Scientist: How does the starting design, a 93-residue minibinder, sit on its target, a DUF2059 domain-containing protein from Flavobacterium?

Target: MRKLILTFALVLVANMGMAQANDTFKKDVMKMIEVTGSANQMKVAKDQILKMVPKEKQAAFLVEFDATLPALYDKMAELFMQEYTQEDVKAILKFYESPIGKKMSQKSGVIAEKSMTLGQEWAMGLQGMMMKYMQ

Starting design: SPFPVVSDEELRQLERDLETATRLFEAEEREKRRVLRRIREEAEESGEPGARAEAAIEAAIYWNQEFPFLLGIAITILELRLNIEYNRQQRAQ

Predicted complex (target, then binder):
Amino acid sequence: MRKLILTFALVLVANMGMAQANDTFKKDVMKMIEVTGSANQMKVAKDQILKMVPKEKQAAFLVEFDATLPALYDKMAELFMQEYTQEDVKAILKFYESPIGKKMSQKSGVIAEKSMTLGQEWAMGLQGMMMKYMQ
Amino acid sequence: SPFPVVSDEELRQLERDLETATRLFEAEEREKRRVLRRIREEAEESGEPGARAEAAIEAAIYWNQEFPFLLGIAITILELRLNIEYNRQQRAQ
């Protein structure tokens, strides 16, 4: 009876240790997503999407939109963890602590706004071109 | 509503535009994932000390620059979907 209980406890501790290691890695990836300016990019996207929402409904929309973000960031982190190790993520975090990395983080919002506009304009401009060759 | 009611022909054009924008998004996403994969592969082929860390930093910079462009296309797709849905609802009345 005691031997089985001790064995069961050791298995539980081992599994908890593995879960804790994954949680630490995911925490580092979440920090990376923040310092690389991904949150600023999503804020810019949110502001652009709001323009499609009637002004009187924007506050309610923001509550619902913001509620979707934790799940989105969680999935983004999981995708990154499939491609990169924790050592890779720590190297990225160290780079973003440098003077140039901090400047890139600070400029990420302005660059993101201009880049999103370029993507929108490119996609819309190609509609006319595609029509010509899709006949 | 920010969307005008359009003709049947204009609605069909919006639907074709949605298909085109969706194809453009998928093609751009695939190409950007290919570039990210290539960055990692070149570091692995190099075998030089620190090549993996340099590749991780390069990939992070590349993605940070390229993802907003994809978001721009995604916003266009969202706008087209909303416009189409609004116009379909108007025809059902």
């Amino acid at each position: 009876m005691r031997k089985l209980i001790l064995t069961f406890a050791l298995v539980l501790v081992a599994n908890m240790g593995m879960a804790q290691a994954n949680d630490t890695f995911k925490k580092d990836v979440m920090k990376m997503i923040e310092v690389t300016g991904s949150a600023n990019q999503m804020k810019v996207a949110k502001d652009q999407i709001l323009k499609m929402v009637p002004k009187e409904k924007q506050a309610a929309f923001l509550v619902e939109f913001d509620a979707t973000l934790p799940a989105l960031y969680d999935k983004m982190a999981e995708l990154f963890m499939q491609e990169y190790t924790q050592e890779d993520v720590k190297a990225i975090l160290k780079f973003y602590e440098s003077p140039i990395g901090k400047k890139m983080s600070q400029k990420s919002g302005v660059i993101a706004e201009k880049s999103m506009t370029l993507g929108q304009e490119w996609a819309m401009g190609l509609q006319g071109m595609m029509m010509k060759y899709m006949q | 509503s920010p969307f005008p009611v359009v003709s049947d022909e204009e609605l069909r054009q919006l639907e074709r535009d949605l298909e085109t924008a969706t194809r453009l998004f998928e093609a751009e996403e695939r190409e950007k994932r290919r570039v990210l994969r290539r960055i990692r592969e070149e570091a692995e082929e190099s075998g030089e000390p620190g090549a993996r860390a340099e590749a991780a930093i390069e990939a992070a910079i590349y993605w940070n620059q390229e993802f907003p462009f994809l978001l721009g296309i995604a916003i266009t797709i969202l706008e087209l979907r909303l416009n189409i849905e609004y116009n379909r609802q108007q025809r059902a009345q």

Colleague: The binder's first helix lies mainly against the target's Trp122 to Met130, while its second runs past target residues including Tyr84, Ile92, Met116 and Met52. These structures and binding effects may be plausible, but all are computed, not measured.

Scientist: Each trial alters the best binder so far, the template. What does alanine 53 to tyrosine do?

Colleague: It is predicted to bind worse. Ala53, in the second helix, only grazes target Ala91, whereas tyrosine rests against Ala91 and Glu87. However, binder Phe69 loses its backbone hydrogen bond to target Ser115, so the bulk may disturb the fit elsewhere.

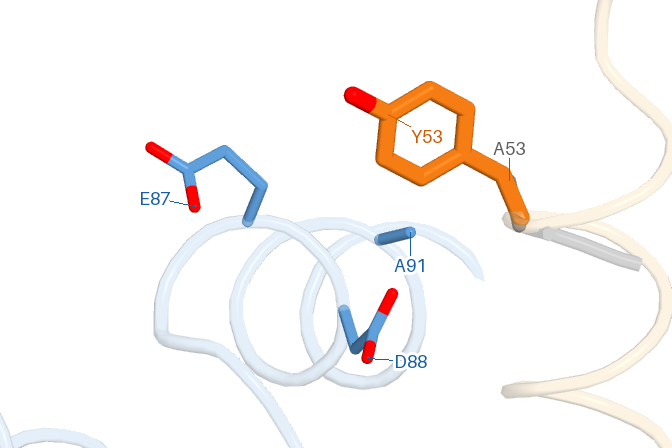
Alanine 53 to tyrosine near Glu87, Asp88 and Ala91, with the old side chain gray, the new orange and target residues blue. Each close-up shows one of several predicted models, with close polar atoms joined by dashes; the text follows the consensus of the predictions, so the two can differ.

Scientist: And alanine 53 to proline with proline 68 to leucine?

Colleague: The pair is predicted to bind far worse. Leu68 misses target Met116, and backbone hydrogen bonds to target Gln41 and Ser115 disappear. Pro53 may strain the helix, though neither substitution is isolated.

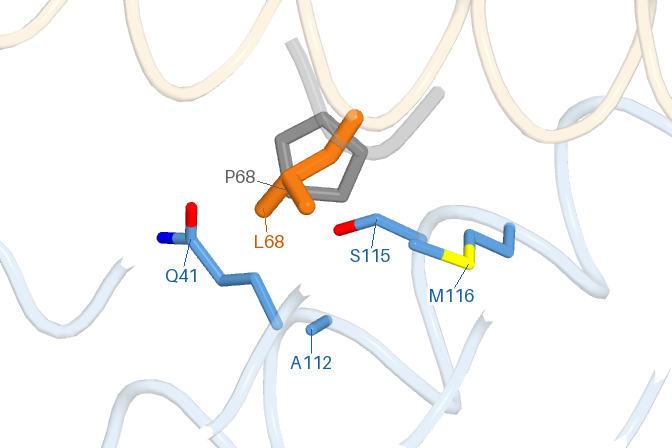
Proline 68 to leucine beside target Gln41, Ala112, Ser115 and Met116.

Scientist: What about isoleucine 57 to alanine?

Colleague: The prediction is worse binding. Isoleucine covers the target's nonpolar Ala91, Ile92 and Phe95. Alanine just brushes Ile92, probably leaving that patch underfilled.

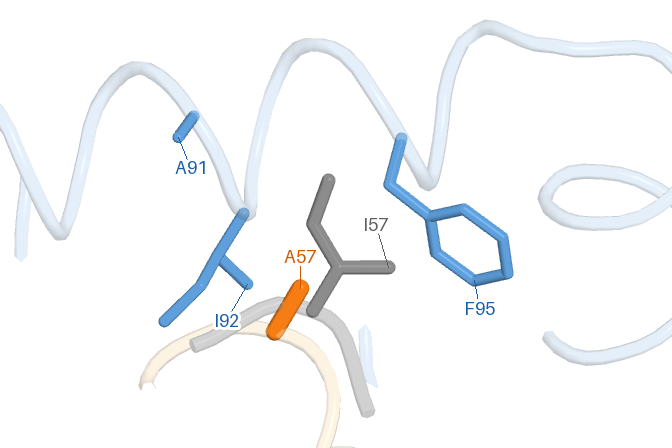
Isoleucine 57 to alanine beside target Ala91, Ile92 and Phe95.

Scientist: Suppose isoleucine 75 and leucine 78 both go to histidine, and leucine 82 to phenylalanine?

Colleague: That design is predicted to bind far worse. Both histidines lose target Ile49, while Phe82 keeps target Met52. Polar rings may suit this greasy surface poorly.

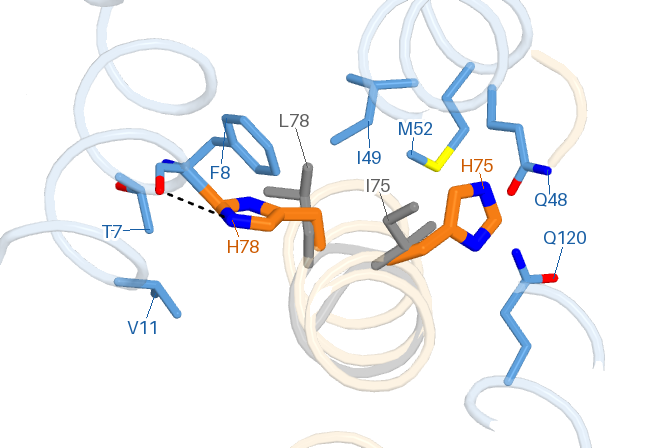
Isoleucine 75 and leucine 78 to histidine, with target Gln48, Ile49, Met52 and Gln120.

Scientist: How does arginine 40 to methionine fare?

Colleague: It is predicted to bind better and becomes the template. This first-helix position trades a salt bridge with target Glu83 for contact with target Tyr84. Water competes for exposed charges, so covering an aromatic ring may be worth more.

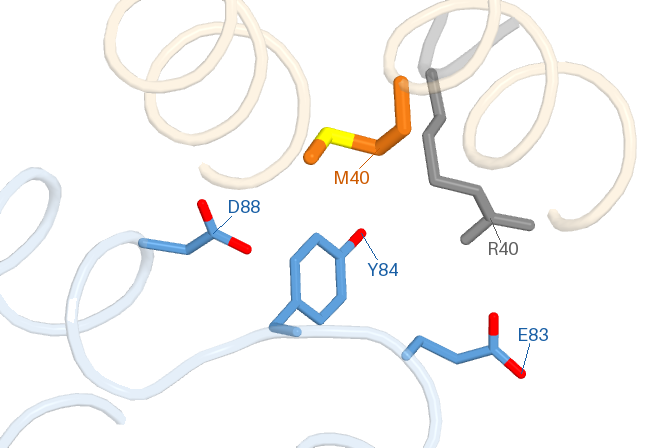
Arginine 40 to methionine near target Glu83, Tyr84 and Asp88.

Scientist: And phenylalanine 25 to methionine?

Colleague: Predicted binding is about the same, so the template stays. Phenylalanine touches target Val11 and methionine finds no lasting partner, suggesting that contact matters little.

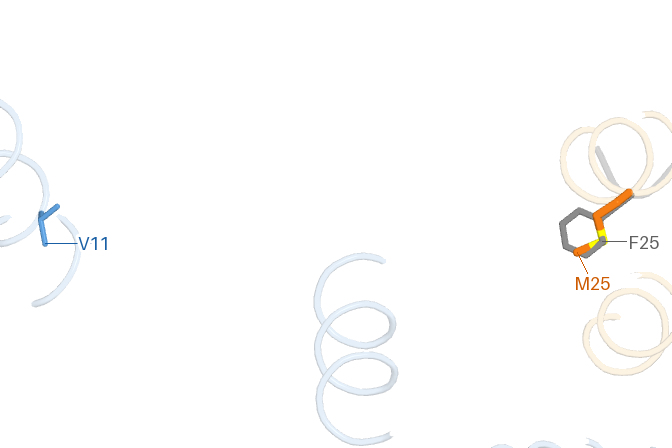
Phenylalanine 25 to methionine near target Val11.

Scientist: What of glutamine 13 to histidine, glutamate 28 to aspartate and phenylalanine 69 to tyrosine?

Colleague: Together they are predicted to bind worse. His13 hardly reaches target Met131, and the shorter Asp28 loses target Trp122. Tyr69 keeps the ring's contacts but not the backbone bond to target Ser115. Any of these losses could contribute.

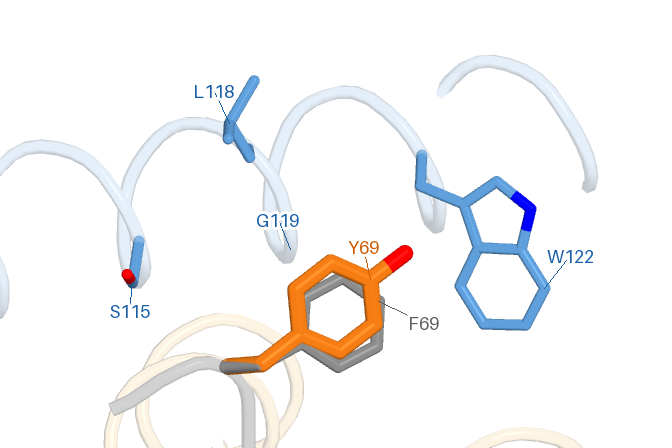
Phenylalanine 69 to tyrosine among target Ser115, Leu118, Gly119 and Trp122.

Scientist: Now alanine 60 to tryptophan with proline 68 to phenylalanine?

Colleague: This pair is predicted to bind better and is carried forward. Ala60 touches only target Ile92. Tryptophan fills a largely hydrophobic target pocket lined by Met32, Ile33, Thr36, Phe80, Ile92 and Tyr96, and hydrogen-bonds to Thr36. Phe68 keeps proline's partners, target Gln41, Ala112 and Met116. The backbone bonds to Gln41 and Ser115 go, so neither seems essential.

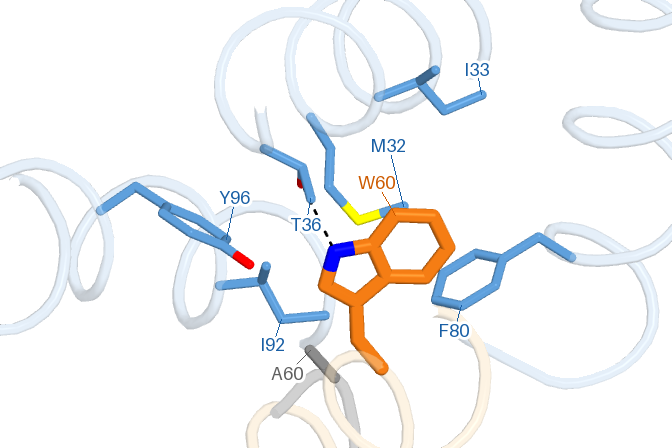
Alanine 60 to tryptophan among target Met32, Ile33, Thr36, Phe80, Ile92 and Tyr96.

Scientist: What happens with tryptophan 60 to glycine?

Colleague: Far worse binding is predicted. Glycine leaves the pocket empty and may also loosen the helix. Since nothing else is substituted, this supports Trp60 as an anchor.

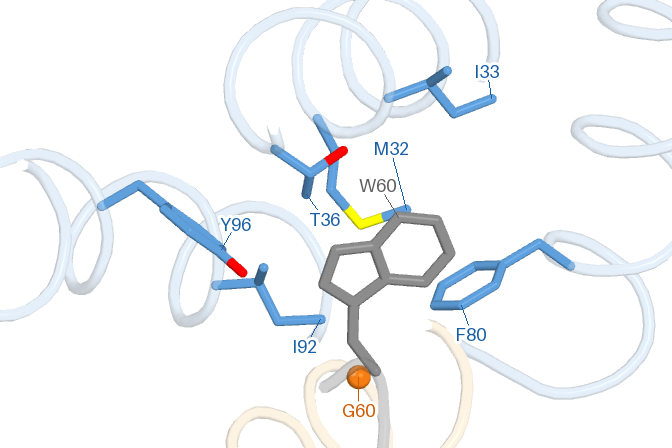
Tryptophan 60 to glycine, with target Met32, Ile33, Thr36, Phe80, Ile92 and Tyr96.

Scientist: And alanine 21 to histidine, glutamate 28 to glutamine and phenylalanine 69 to arginine?

Colleague: The trio is predicted to bind better, making it the template. His21 hydrogen-bonds to target Gln127, which alanine scarcely reached, and Gln28 settles against target Trp122. Arg69 gives up target Leu118 and Trp122 to lie along Ser115 and Gly119. Binder Asp17 and Gly72 also gain hydrogen bonds, to target Gln127 and Gln120 respectively. This polar pairing may help, but no single substitution can be credited.

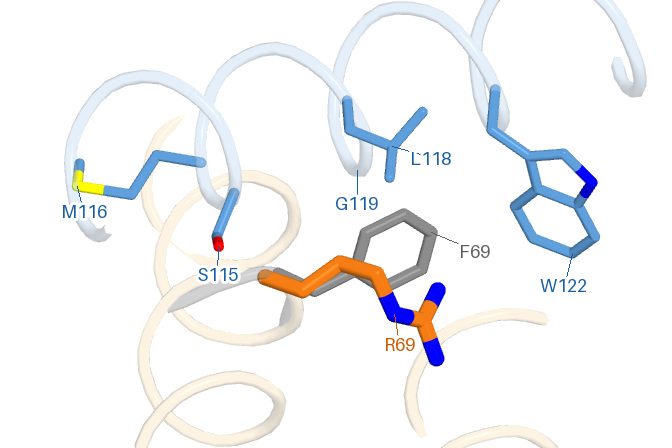
Phenylalanine 69 to arginine near target Ser115, Gly119 and Trp122.

Scientist: How about isoleucine 75 to valine with glutamate 79 to leucine?

Colleague: These are predicted to bind worse. Val75 keeps target Ile49 and adds Gln48, and Leu79 keeps target Met52. But the binder shifts, pulling its Asp17 and Thr20 off target Gln127, which may be the cost.

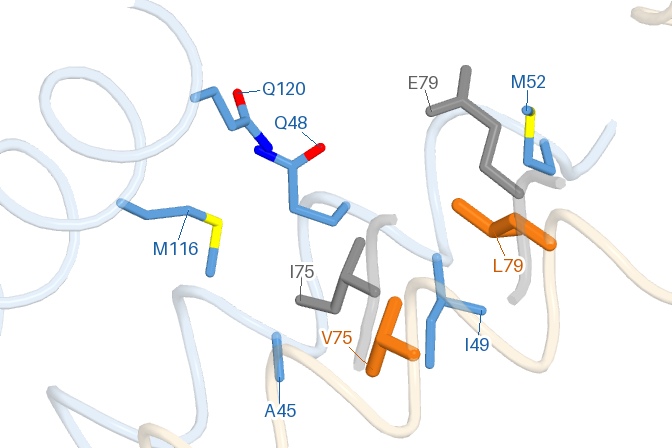
Isoleucine 75 to valine and glutamate 79 to leucine near target Gln48, Ile49 and Met52.

Scientist: What if tryptophan 60 and phenylalanine 68 both become alanine?

Colleague: The result is predicted to bind far worse. Ala60 retains only target Ile92, Ala68 only target Gln41, and the binder moves. Methyl groups apparently cannot replace the buried rings.

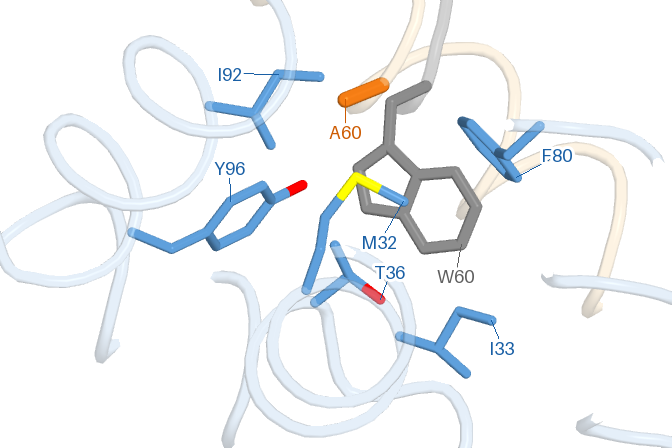
Tryptophan 60 to alanine, with target Met32, Ile33, Thr36, Phe80, Ile92 and Tyr96.

Scientist: And glutamine 13 to phenylalanine with alanine 56 to arginine?

Colleague: Predicted binding is far worse. Arg56 turns alanine's simple contact with target Asp88 into a salt bridge and adds a backbone hydrogen bond to target Tyr84. Yet Phe13 leaves target Met131 for Gln127, and binder His21 loses Gln127, perhaps crowded out.

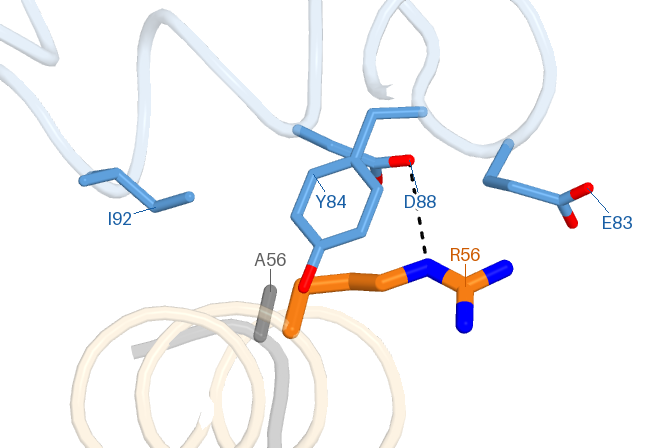
Alanine 56 to arginine near target Tyr84 and Asp88.

Scientist: What comes of aspartate 17 to lysine with leucine 24 to isoleucine?

Colleague: Little changes in predicted binding, and the template stands. Ile24 keeps target Leu126, exchanging Trp122 and Ala123 for Met130. Lys17 still touches target Gln127, but neither it nor binder His21 hydrogen-bonds there, so those bonds alone seem not to be decisive.

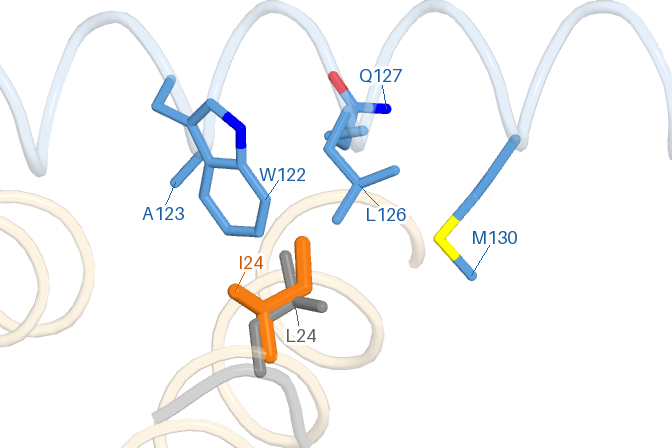
Leucine 24 to isoleucine near target Trp122, Ala123, Leu126 and Met130.

Scientist: And isoleucine 57 to alanine, alanine 59 to leucine and isoleucine 73 to leucine?

Colleague: They are predicted to bind far worse. Ala57 loses target Ala91 and Ile92, while Leu59 merely keeps target Tyr84. Leu73 slips off target Gly119 and Ala123, and binder His21 off target Gln127. Ala57 was unfavorable alone, so it probably contributes.

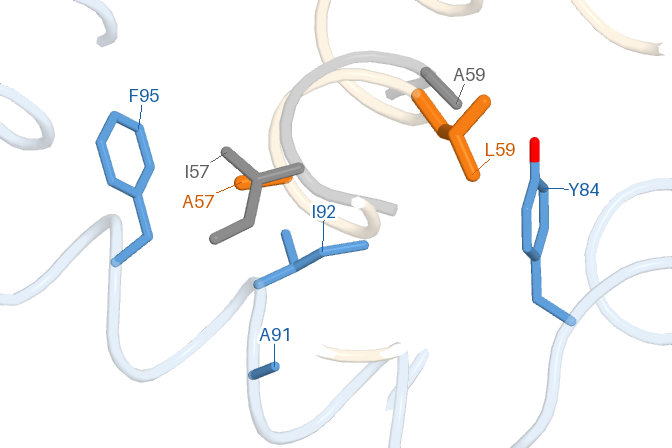
Isoleucine 57 to alanine and alanine 59 to leucine near target Tyr84, Ala91, Ile92 and Phe95.

Scientist: What about aspartate 17 to glutamate, phenylalanine 68 to leucine and leucine 71 to methionine?

Colleague: This version is predicted to bind about as well, and is not kept. Glu17 loses the hydrogen bond to target Gln127. Leu68 gives up target Met42 and Met116, but Met71 reaches both, possibly compensating.

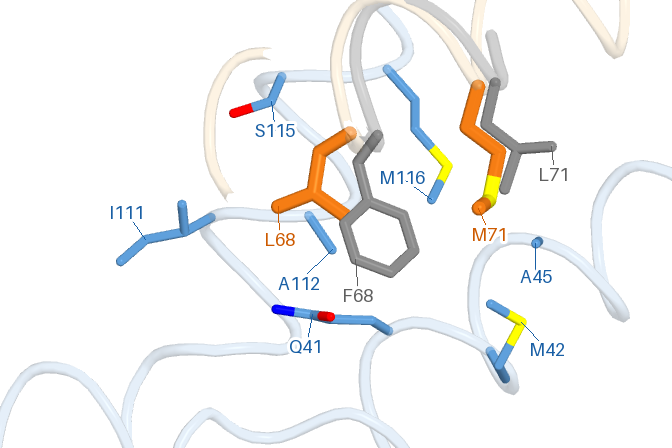
Phenylalanine 68 to leucine and leucine 71 to methionine near target Gln41, Met42, Ala112 and Met116.

Scientist: Which design is best overall?

Colleague: The one carrying His21, Gln28, Met40, Trp60, Phe68 and Arg69. It is predicted to bind far better than the start, with a confidently modelled interface.

Final design: SPFPVVSDEELRQLERDLETHTRLFEAQEREKRRVLRRIMEEAEESGEPGARAEAAIEAWIYWNQEFFRLLGIAITILELRLNIEYNRQQRAQ

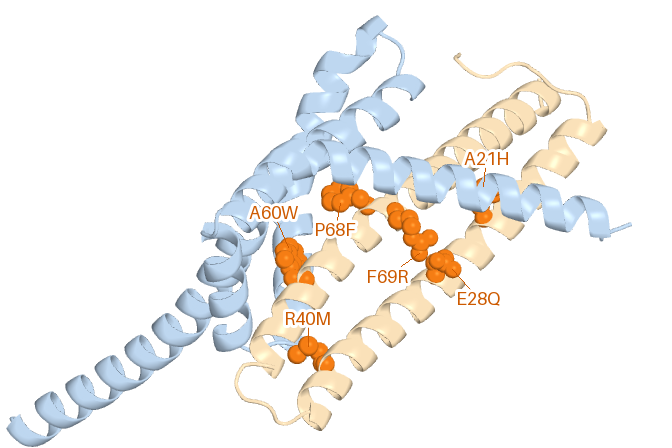
The final complex, with the target pale blue, the binder pale orange and side chains that differ from the start as orange spheres.

Scientist: So what does this target want from a binder?

Colleague: The predictions favor tryptophan at binder position 60, filling the pocket around target Phe80 and Ile92, with isoleucine at 57 covering the neighboring patch. They favor methionine at 40 against target Tyr84, and nonpolar bulk at 68 or 71 over target Met42 and Met116. Less certainly, since these were changed in groups, they favor hydrophobic residues at 75 and 78 by target Ile49 and Met52, and polar His21, Gln28 and Arg69 along the target helix spanning Ser115 to Gln127.

They disfavor shrinking 57 or 60, putting tyrosine or proline at 53, and combinations that draw the binder's first helix away from target Gln127. An added salt bridge is no guarantee of better predicted binding.